The target is a hemerythrin-like domain-containing protein: MIALLETLELEHVAILNTLKAARMAGVHTEAGRELLVNARALIMEHLRKEDEFVYTRMHDDPEAGAVSDQFCDEMRGLAPVLNTFFDKYETSEHASEFSGELGRLLGILQKRITREEFLLYPTVRKAQTAA

The starting antibody Fv, with VH and VL each numbered sequentially: VH: EVQLQQSGPELVQPGASVKISCKTSGYTFTSLWIHWVKQSHGKSLEWIGGINPERDSASYKQSFKDKATLTVDKSSSTAYMELNSLTSEDSAVYYCATNGLQYWGQGTLVTVSA VL: DILLTQSPAILSVSPGERVSFSCRASQSVFESIHWFQQRINGSPRLLIEYADILQSGIPSRFSGSGSGTDFTLTINSVESEDIADYYCQQQLKYPYTFGSGTKLEIK

This is the structural model for those sequences.
């Protein structure tokens, strides 16, 4: 669990940096579209690991379960939004809208990541050491 | 589109129970939590609890743990809230909501008459 | 539980005026404050998520700001359709909590 949380924190940095690089390159470029595809892969695997190895395992924990369930609820709502965004922008067809819509998505992701690192992950670490 | 359709108004006597339904459509029922919110006349909104339909597991505000029971029926994509041992203080509009609190039902008025 | 204090209880303004709604949390909620509008006989409607992210389909005259404990919802030019109750809500941790609301009236 502790090593997993460290991996998840490193993935947060990689996800944000890859999305920011895609925003700078733009989807009018092949490099920008490739960065976006890479960011999608990173995000979807990151969410899968959280669901299977954090939320599922913490659900029955008397202290961490409620916090973990709340984050699970929020992250499950995010998955369709992300898929719709990536489906729309992995081409050059909508290039003029891309930077603005990604900026909005980055705002959402950054705020959720902050809560994961300052609330969820410390709570999960505490539950692991208290057991 | 995501829609939440609640059951109609309830007029009940003190001490009775009531079960409010929240039928969902426009998304995969098990993918999102269902939350319940109470609004008494002239008062603010109060979160009652939420249920994970995939696990059939609920979290409650402490003051509602002995008052409310949250359940789901996956086959009908419907969430339920049962309120027991009703008193006049339970008279309110009750809402279901999903995707956090983004999508809301129309509300169900519960009136507990003497 | 995280207490949210909204002020003032009532705002009375003329059409076209700029209006601001205040919400203060009893502890840091980072940016996990959401703003709702509730018109008479209506369900709550999400306007702003995470302090400053405008919901799709909400007019651009609405904006939000703040982090930590102090948050503001702003309407830069009030219209008659904006008559409603406005609530802040924290989604940092269970139990979710709401402010007591601010009623917007048009003179």
């Amino acid at each position: 669990m502790i090593a997993l949380l460290e991996t998840l924190e490193l993935e947060h940095v990689a996800i944000l940096n890859t999305l920011k690089a895609a925003r700078m390159a733009g989807v009018h470029t092949e490099a920008g579209r490739e960065l976006l595809v890479n960011a999608r892969a990173l995000i979807m695997e990151h969410l899968r690991k959280e669901d299977e190895f954090v939320y599922t395992r913490m659900h029955d924990d008397p202290e961490a379960g409620a916090v973990s369930d709340q984050f699970c609820d929020e992250m499950r709502g995010l998955a369709p939004v992300l898929n719709t965004f990536f489906d729309k922008y992995e081409t050059s067809e909508h290039a003029s809208e891309f930077s603005g819509e990604l900026g909005r998505l980055l705002g959402i992701l950054q705020k959720r990541i902050t809560r994961e690192e300052f609330l969820l992950y410390p709570t999960v670490r505490k539950a692991q050491t208290a057991a | 589109e995501v829609q939440l359709q609640q059951s109609g108004p309830e007029l009940v006597q003190p001490g009775a129970s009531v079960k409010i339904s929240c039928k969902t459509s426009g998304y995969t029922f098990t993918s999102l939590w269902i939350h319940w919110v109470k609004q008494s006349h002239g008062k603010s909104l109060e979160w009652i609890g939420g249920i994970n339909p995939e696990r059939d597991s609920a979290s409650y505000k402490q003051s509602f743990k002995d008052k409310a029971t949250l359940t789901v029926d996956k086959s009908s994509s419907t969430a339920y809230m049962e309120l027991n041992s009703l008193t006049s203080e339970d008279s309110a509009v009750y809402y279901c909501a999903t995707n956090g609190l983004q999508y809301w039902g129309q509300g169900t008025l519960v009136t507990v008459s003497a | 539980d995280i207490l949210l204090t909204q002020s003032p209880a009532i705002l009375s303004v003329s059409p076209g005026e700029r209006v601001s709604f205040s919400c203060r949390a009893s502890q840091s909620v980072f940016e996990s404050i959401h703003w709702f509008q509730q018109r008479i006989n209506g369900s709550p409607r999400l306007l702003i998520e995470y302090a400053d992210i405008l919901q799709s389909g909400i007019p651009s005259r609405f904006s939000g700001s703040g982090s930590g404990t102090d948050f503001t919802l702003t309407i830069n030019s009030v219209e008659s359709e904006d008559i409603a109750d406005y609530y802040c809500q924290q989604q940092l941790k269970y139990p979710y909590t709401f402010g007591s609301g601010t009623k917007l009236e048009i003179k």

All structures and binding changes described here are computational predictions, not experimental observations.

## Mutant 1: VH N99Q

With VH N99Q, predicted association is disfavored relative to the parent, meaning the best design so far, here the starting Fv. In CDR-H3, VH Asn99 rests against the target's Gly77 (residues without VH or VL are always the target's). Glutamine adds a methylene, perhaps too much for such a close approach, but the mutant has no reliable bound structure to confirm this.

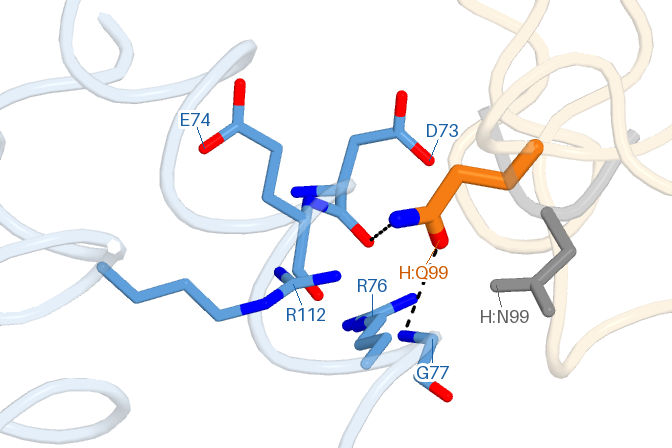
VH N99Q near Asp73, Arg76 and Gly77, with the old side chain gray, the new one orange and target residues blue. In every panel, a dashed line is a polar contact in that particular model; the text follows the consensus of the predictions, so the two can differ.

## Mutant 2: VH L32T/E54P

The predicted outcome for VH L32T/E54P, compared with the parent, is a loss. Both original residues engage Arg76: VH Leu32 in CDR-H1 by packing, and VH Glu54 in CDR-H2 by a salt bridge. The mutant's placement is uncertain. Threonine offers less nonpolar surface and proline has no charge, so either swap could be responsible.

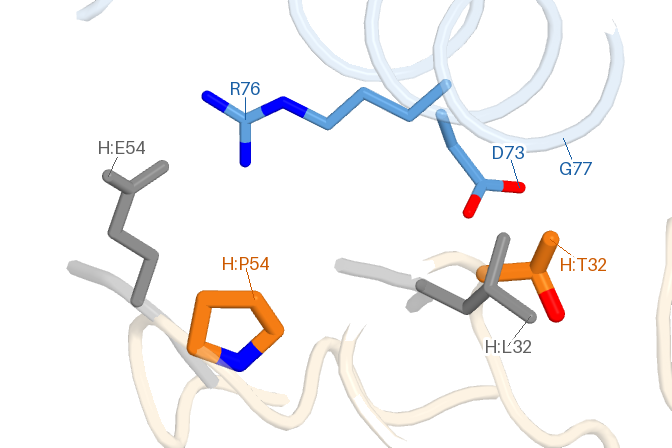
VH L32T/E54P with Asp73, Arg76 and Gly77.

## Mutant 3: VH N99Q/VL Y50W

VH N99Q/VL Y50W is expected to make a worse binder. VL Tyr50 in CDR-L2 hydrogen-bonds to Glu74 and Arg112, makes a backbone hydrogen bond with Lys111, and packs against Ile108, Lys111 and Arg112. Tryptophan is bulkier and lacks the hydroxyl. No dependable pose emerges, and since VH N99Q is unfavorable alone, tryptophan's own effect is unknown.

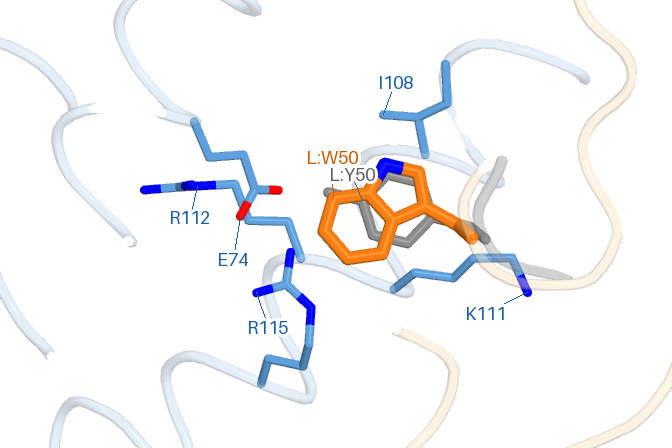
VL Y50W among Glu74, Ile108, Lys111 and Arg112.

## Mutant 4: VL D52I

The VL D52I mutant's modelled grip is looser than the parent's. VL Asp52 in CDR-L2 forms a salt bridge with Lys111. The new contacts cannot be assigned, but putting a hydrocarbon in place of the lysine's counter-charge is a likely cost.

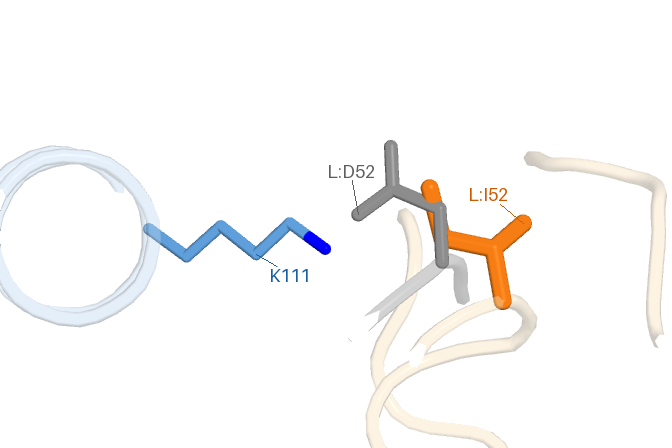
VL D52I beside Lys111.

## Mutant 5: VH H35Y

For the binder carrying VH H35Y, computed association is less favorable than the parent's. VH His35 in CDR-H1 hydrogen-bonds to Asp73. Tyrosine can also donate a hydrogen bond, but its longer reach may not suit the spacing. The model does not settle on a pose.

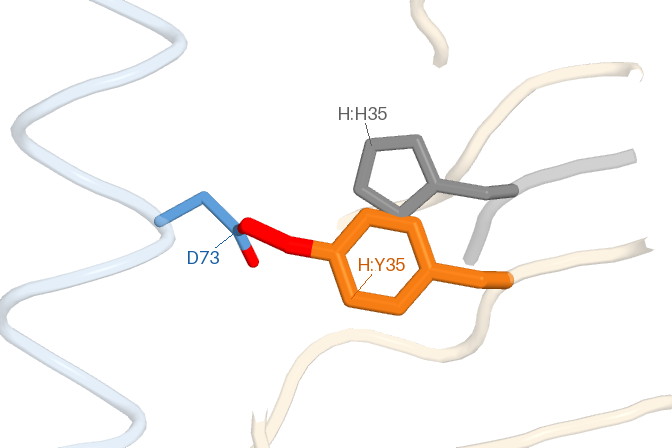
VH H35Y beside Asp73.

## Mutant 6: VL F30L/Y50S

VL F30L/Y50S comes out as a predicted loss against the parent. VL Phe30 in CDR-L1 lies against Thr114 and Phe118, while VL Tyr50 reaches Glu74, Ile108, Lys111 and Arg112. Removing both rings probably sacrifices packing, and serine holds its hydroxyl much nearer the backbone. The bound geometry is unresolved, as is each swap's share.

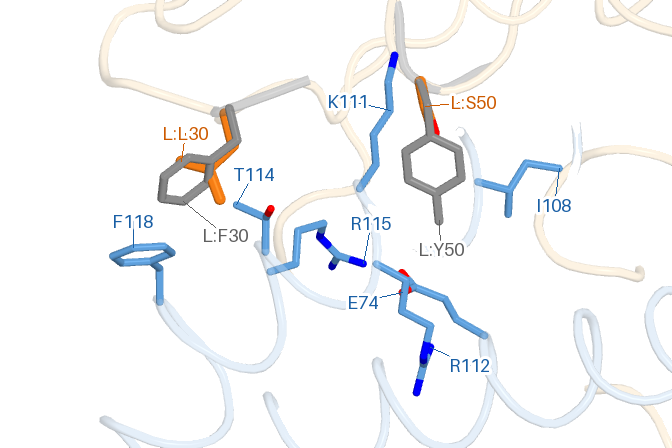
VL F30L/Y50S with Glu74, Arg112, Thr114 and Phe118.

## Mutant 7: VL S32D

In the model, VL S32D makes for a worse binder. VL Ser32 in CDR-L1 hydrogen-bonds to Arg115. Aspartate looks like a natural partner for arginine, yet the mutant cannot be placed with confidence. Small size may matter more here than complementary charge.

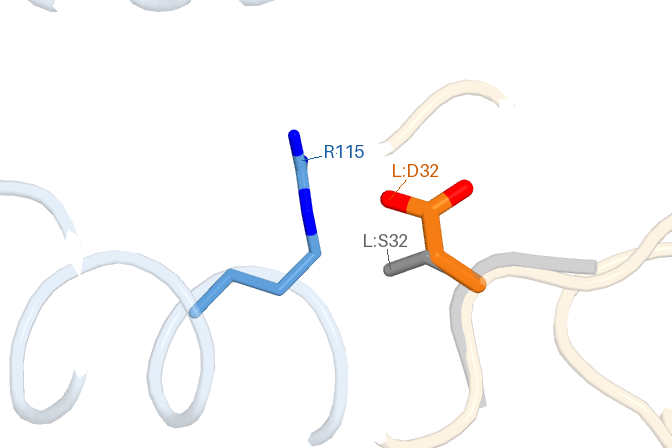
VL S32D beside Arg115.

## Mutant 8: VL L54Q/L92N

The predicted grip of VL L54Q/L92N is far tighter than before, and it becomes the parent. In CDR-L2, VL Gln54 keeps leucine's backbone hydrogen bond with Arg104. In CDR-L3, VL Asn92 keeps the backbone bonds with Gln70 and Arg115, but trades leucine's packing against Arg115 and Leu119 for a side-chain hydrogen bond to Arg115. VL Ser32 also gains packing against that arginine.

An amide oxygen suits arginine's hydrogen-bond donors, but the swaps arrive together, so neither can claim the gain alone.

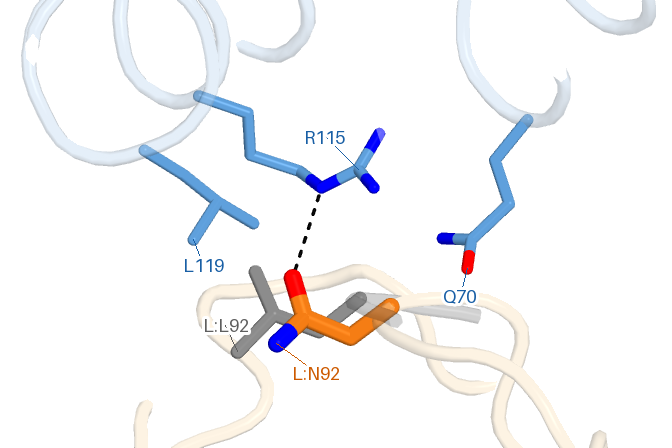
VL L92N with Gln70, Arg115 and Leu119.

## Mutant 9: VL S32Y

With VL S32Y, predicted association is strongly disfavored relative to the new parent. VL Ser32 both hydrogen-bonds to Arg115 and packs against it, and a phenol ring may crowd that spot. No trustworthy pose is available, but the aspartate and tyrosine results both fit a preference for a small side chain.

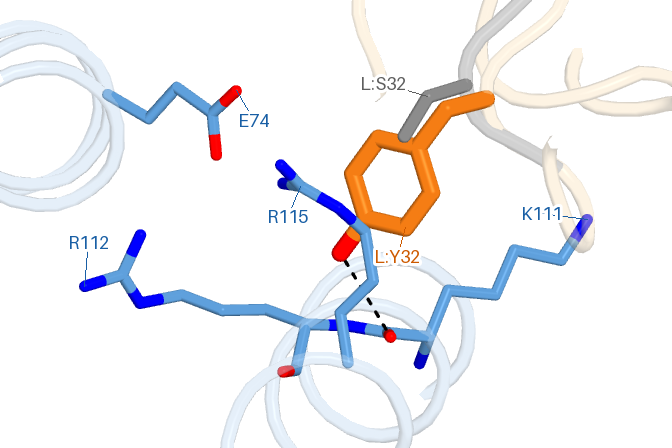
VL S32Y among Glu74, Lys111, Arg112 and Arg115.

## Mutant 10: VH H35Y/VL N92D

The computed outcome for VH H35Y/VL N92D is a large loss. The swaps alter the hydrogen-bond partners of Asp73 and Arg115, respectively, and leave the binding mode uncertain. VH H35Y is already unfavorable in the starting design, so this says little about VL Asp92 itself.

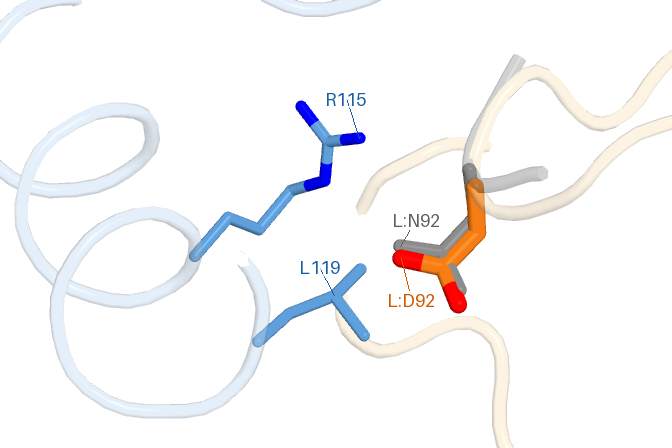
VL N92D near Arg115 and Leu119, with the mutant superimposed on the parent's pose.

## Mutant 11: VH S31G/VL Y94N

VH S31G/VL Y94N yields a weaker predicted binder. VH residue 31 in CDR-H1 only grazes Arg76, before and after. VL Tyr94 in CDR-L3 packs against Gln70 and shares a backbone hydrogen bond with it, whereas asparagine hardly reaches it. VH Asn52 also loses a hydrogen bond to Arg76. The missing ring is a plausible cause, though glycine's flexibility could contribute.

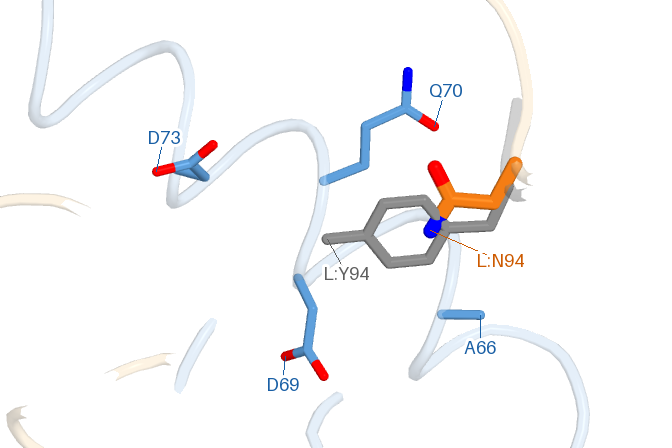
VL Y94N with Ala66, Asp69, Gln70 and Asp73.

## Mutant 12: VH S57Q

The VH S57Q mutant's computed hold is far tighter, making it the next parent. VH Ser57 in CDR-H2 scarcely meets His59, while the longer glutamine packs against it. Nearby, VH Trp33 gains packing with Cys72, VH Arg55 a salt bridge with Asp51, and VH Ser59 a hydrogen bond to Asp69.

In exchange, VH Arg55 stops packing against His59, VL Ser32 stops packing against Arg115, and the salt bridge from VL Glu49 to Arg104 disappears. The benefit of this single swap may come from both its reach and the wider resettling.

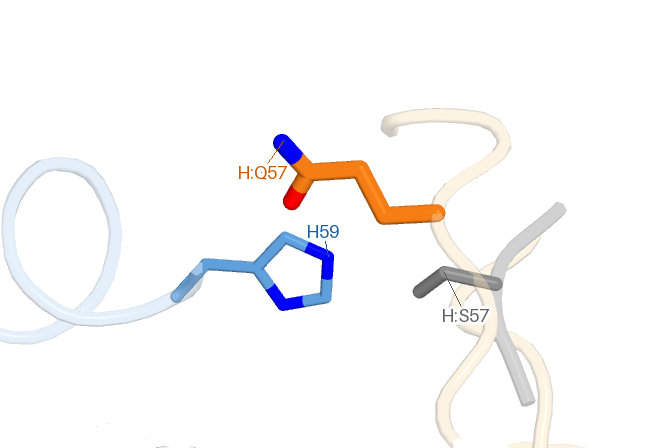
VH S57Q beside His59.

## Mutant 13: VH W33F/G100Q

For VH W33F/G100Q, modelled association is less favorable than the parent's. VH Trp33 in CDR-H1 covers Asp69, Cys72 and Asp73, and the smaller phenylalanine gives up Asp69. In CDR-H3, VH Gly100 only brushes Asp73, whereas glutamine packs against Glu74.

New hydrogen bonds link VH Gln57 to His59 and VH Asn99 to Asp73. However, VH Leu32 loses its packing with Arg76, VL Phe30 its packing with Leu119, and VH Ser59 its bond to Asp69. The additions apparently fail to repay these losses.

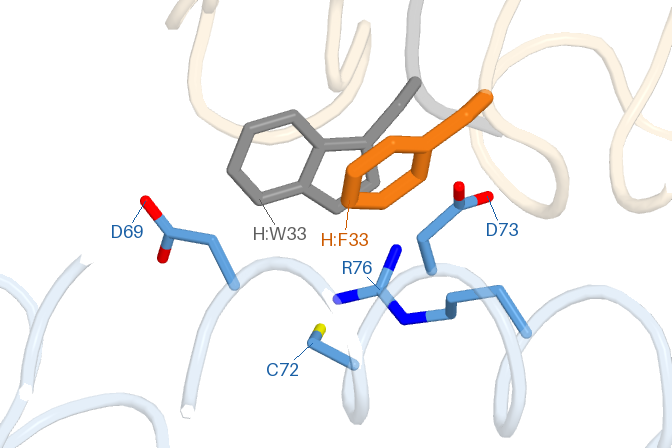
VH W33F with Asp69, Cys72, Asp73 and Arg76.

## Mutant 14: VL I53K

Measured against the parent in the model, VL I53K is a large predicted loss. VL Ile53 in CDR-L2 has only marginal contact with Ile108 in this parent. Lysine finds no stable partner, and the binder adopts a different pose. Repulsion is one possible reason, since this position lies against Arg104 and Lys111 in the starting design.

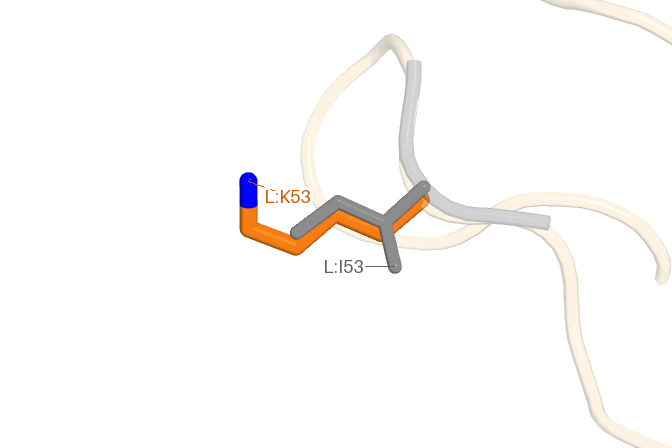
VL I53K with the parent superimposed on the mutant's pose, and no target residue near enough to draw.

## Mutant 15: VH A58T/VL Q91R

VH A58T/VL Q91R leaves predicted binding about unchanged, so the parent stays. VH residue 58 in CDR-H2 remains at the fringe of His59. VL residue 91 in CDR-L3 keeps its backbone hydrogen bond with Gln70, which may explain why another side chain is tolerated. VL Tyr50 gains a backbone bond with Lys111 and VL Ile53 packs against Ile108, while VH Ser59 loses its bond to Asp69.

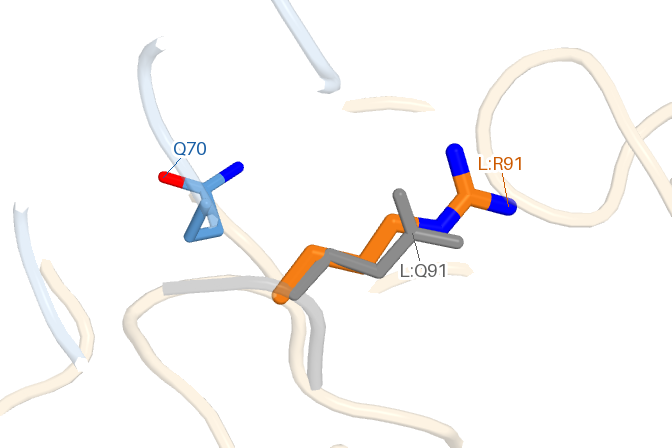
VL Q91R beside Gln70.

## Mutant 16: VH S31K/VL F30L

The expected grip of VH S31K/VL F30L is far looser than the parent's. VL Phe30 here packs against Arg115, Phe118 and Leu119, but leucine merely skims Arg115. VL Lys93 loses packing with Val67, and VL Tyr94 its backbone bond with Ala66.

VH residue 31 stays in glancing contact with Arg76, while VH Trp33, VH His35 and VH Ser59 gain packing with Arg76, Asp73 and Asp69, respectively. Lost aromatic packing may explain the result, although a lysine near Arg76 could also hurt.

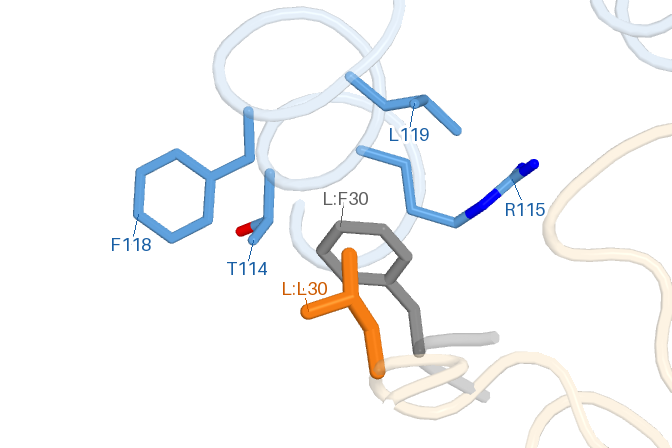
VL F30L with Thr114, Arg115, Phe118 and Leu119.

## Mutant 17: VH N52D/VL N92L

With VH N52D/VL N92L, predicted association is on par with the parent, which is retained. In CDR-H2, VH Asn52 has faint contact with Cys72 and Arg76, whereas aspartate forms a salt bridge with Arg76. VH Glu54 gains packing there too. VL Leu92 exchanges asparagine's hydrogen bonds to Arg115 for packing against Arg115 and Leu119. The swaps may cancel, or each may matter little.

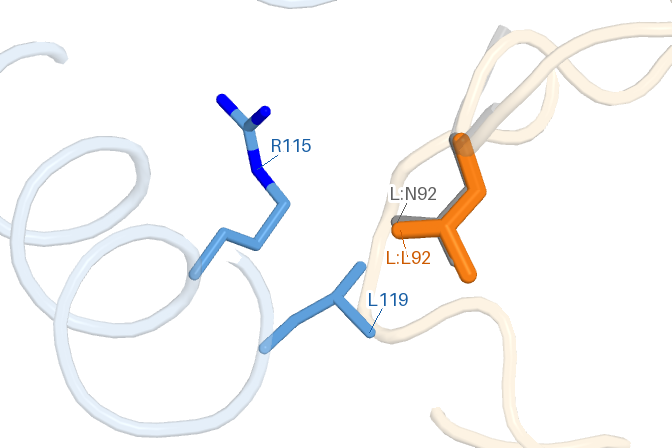
VL N92L with Arg115 and Leu119.

## The resulting design

The best design is mutant 12, which carries VH S57Q and VL L54Q/L92N and is predicted to bind far better than the starting Fv: VH: EVQLQQSGPELVQPGASVKISCKTSGYTFTSLWIHWVKQSHGKSLEWIGGINPERDQASYKQSFKDKATLTVDKSSSTAYMELNSLTSEDSAVYYCATNGLQYWGQGTLVTVSA VL: DILLTQSPAILSVSPGERVSFSCRASQSVFESIHWFQQRINGSPRLLIEYADIQQSGIPSRFSGSGSGTDFTLTINSVESEDIADYYCQQQNKYPYTFGSGTKLEIK

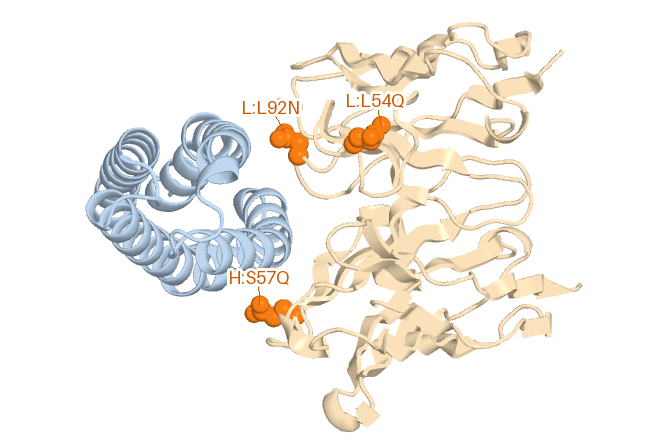
The final complex, with the target pale blue, the binder pale orange, and the side chains from VH S57Q and VL L54Q/L92N as orange spheres.

## What the predictions favor

On VH, the clearest predicted gain is Gln57, long enough to pack against the target's His59. The predictions also favor keeping the broad ring of VH Trp33 over Asp69, Cys72 and Asp73, the hydrogen bond from VH His35 to Asp73, and the compact VH Asn99. VH Leu32 and the acidic VH Glu54 engage Arg76, while the basic VH Arg55 pairs with Asp51.

On VL, the favored design has aromatic residues at positions 30, 50, 94 and 96, facing the target's Phe118 patch, Glu74 and the stretch around Gln70. It keeps the small VL Ser32 and pairs the acidic VL Asp52 with Lys111. VL Gln54 and VL Asn92 are supported as a pair, though VL Leu92 does about as well alongside VH Asp52.

Single swaps argue for avoiding glutamine at VH 99, tyrosine at VH 35, aspartate or tyrosine at VL 32, isoleucine at VL 52 and lysine at VL 53. Every mutant that shrinks an interface aromatic is also predicted to bind worse, although each carries a second swap.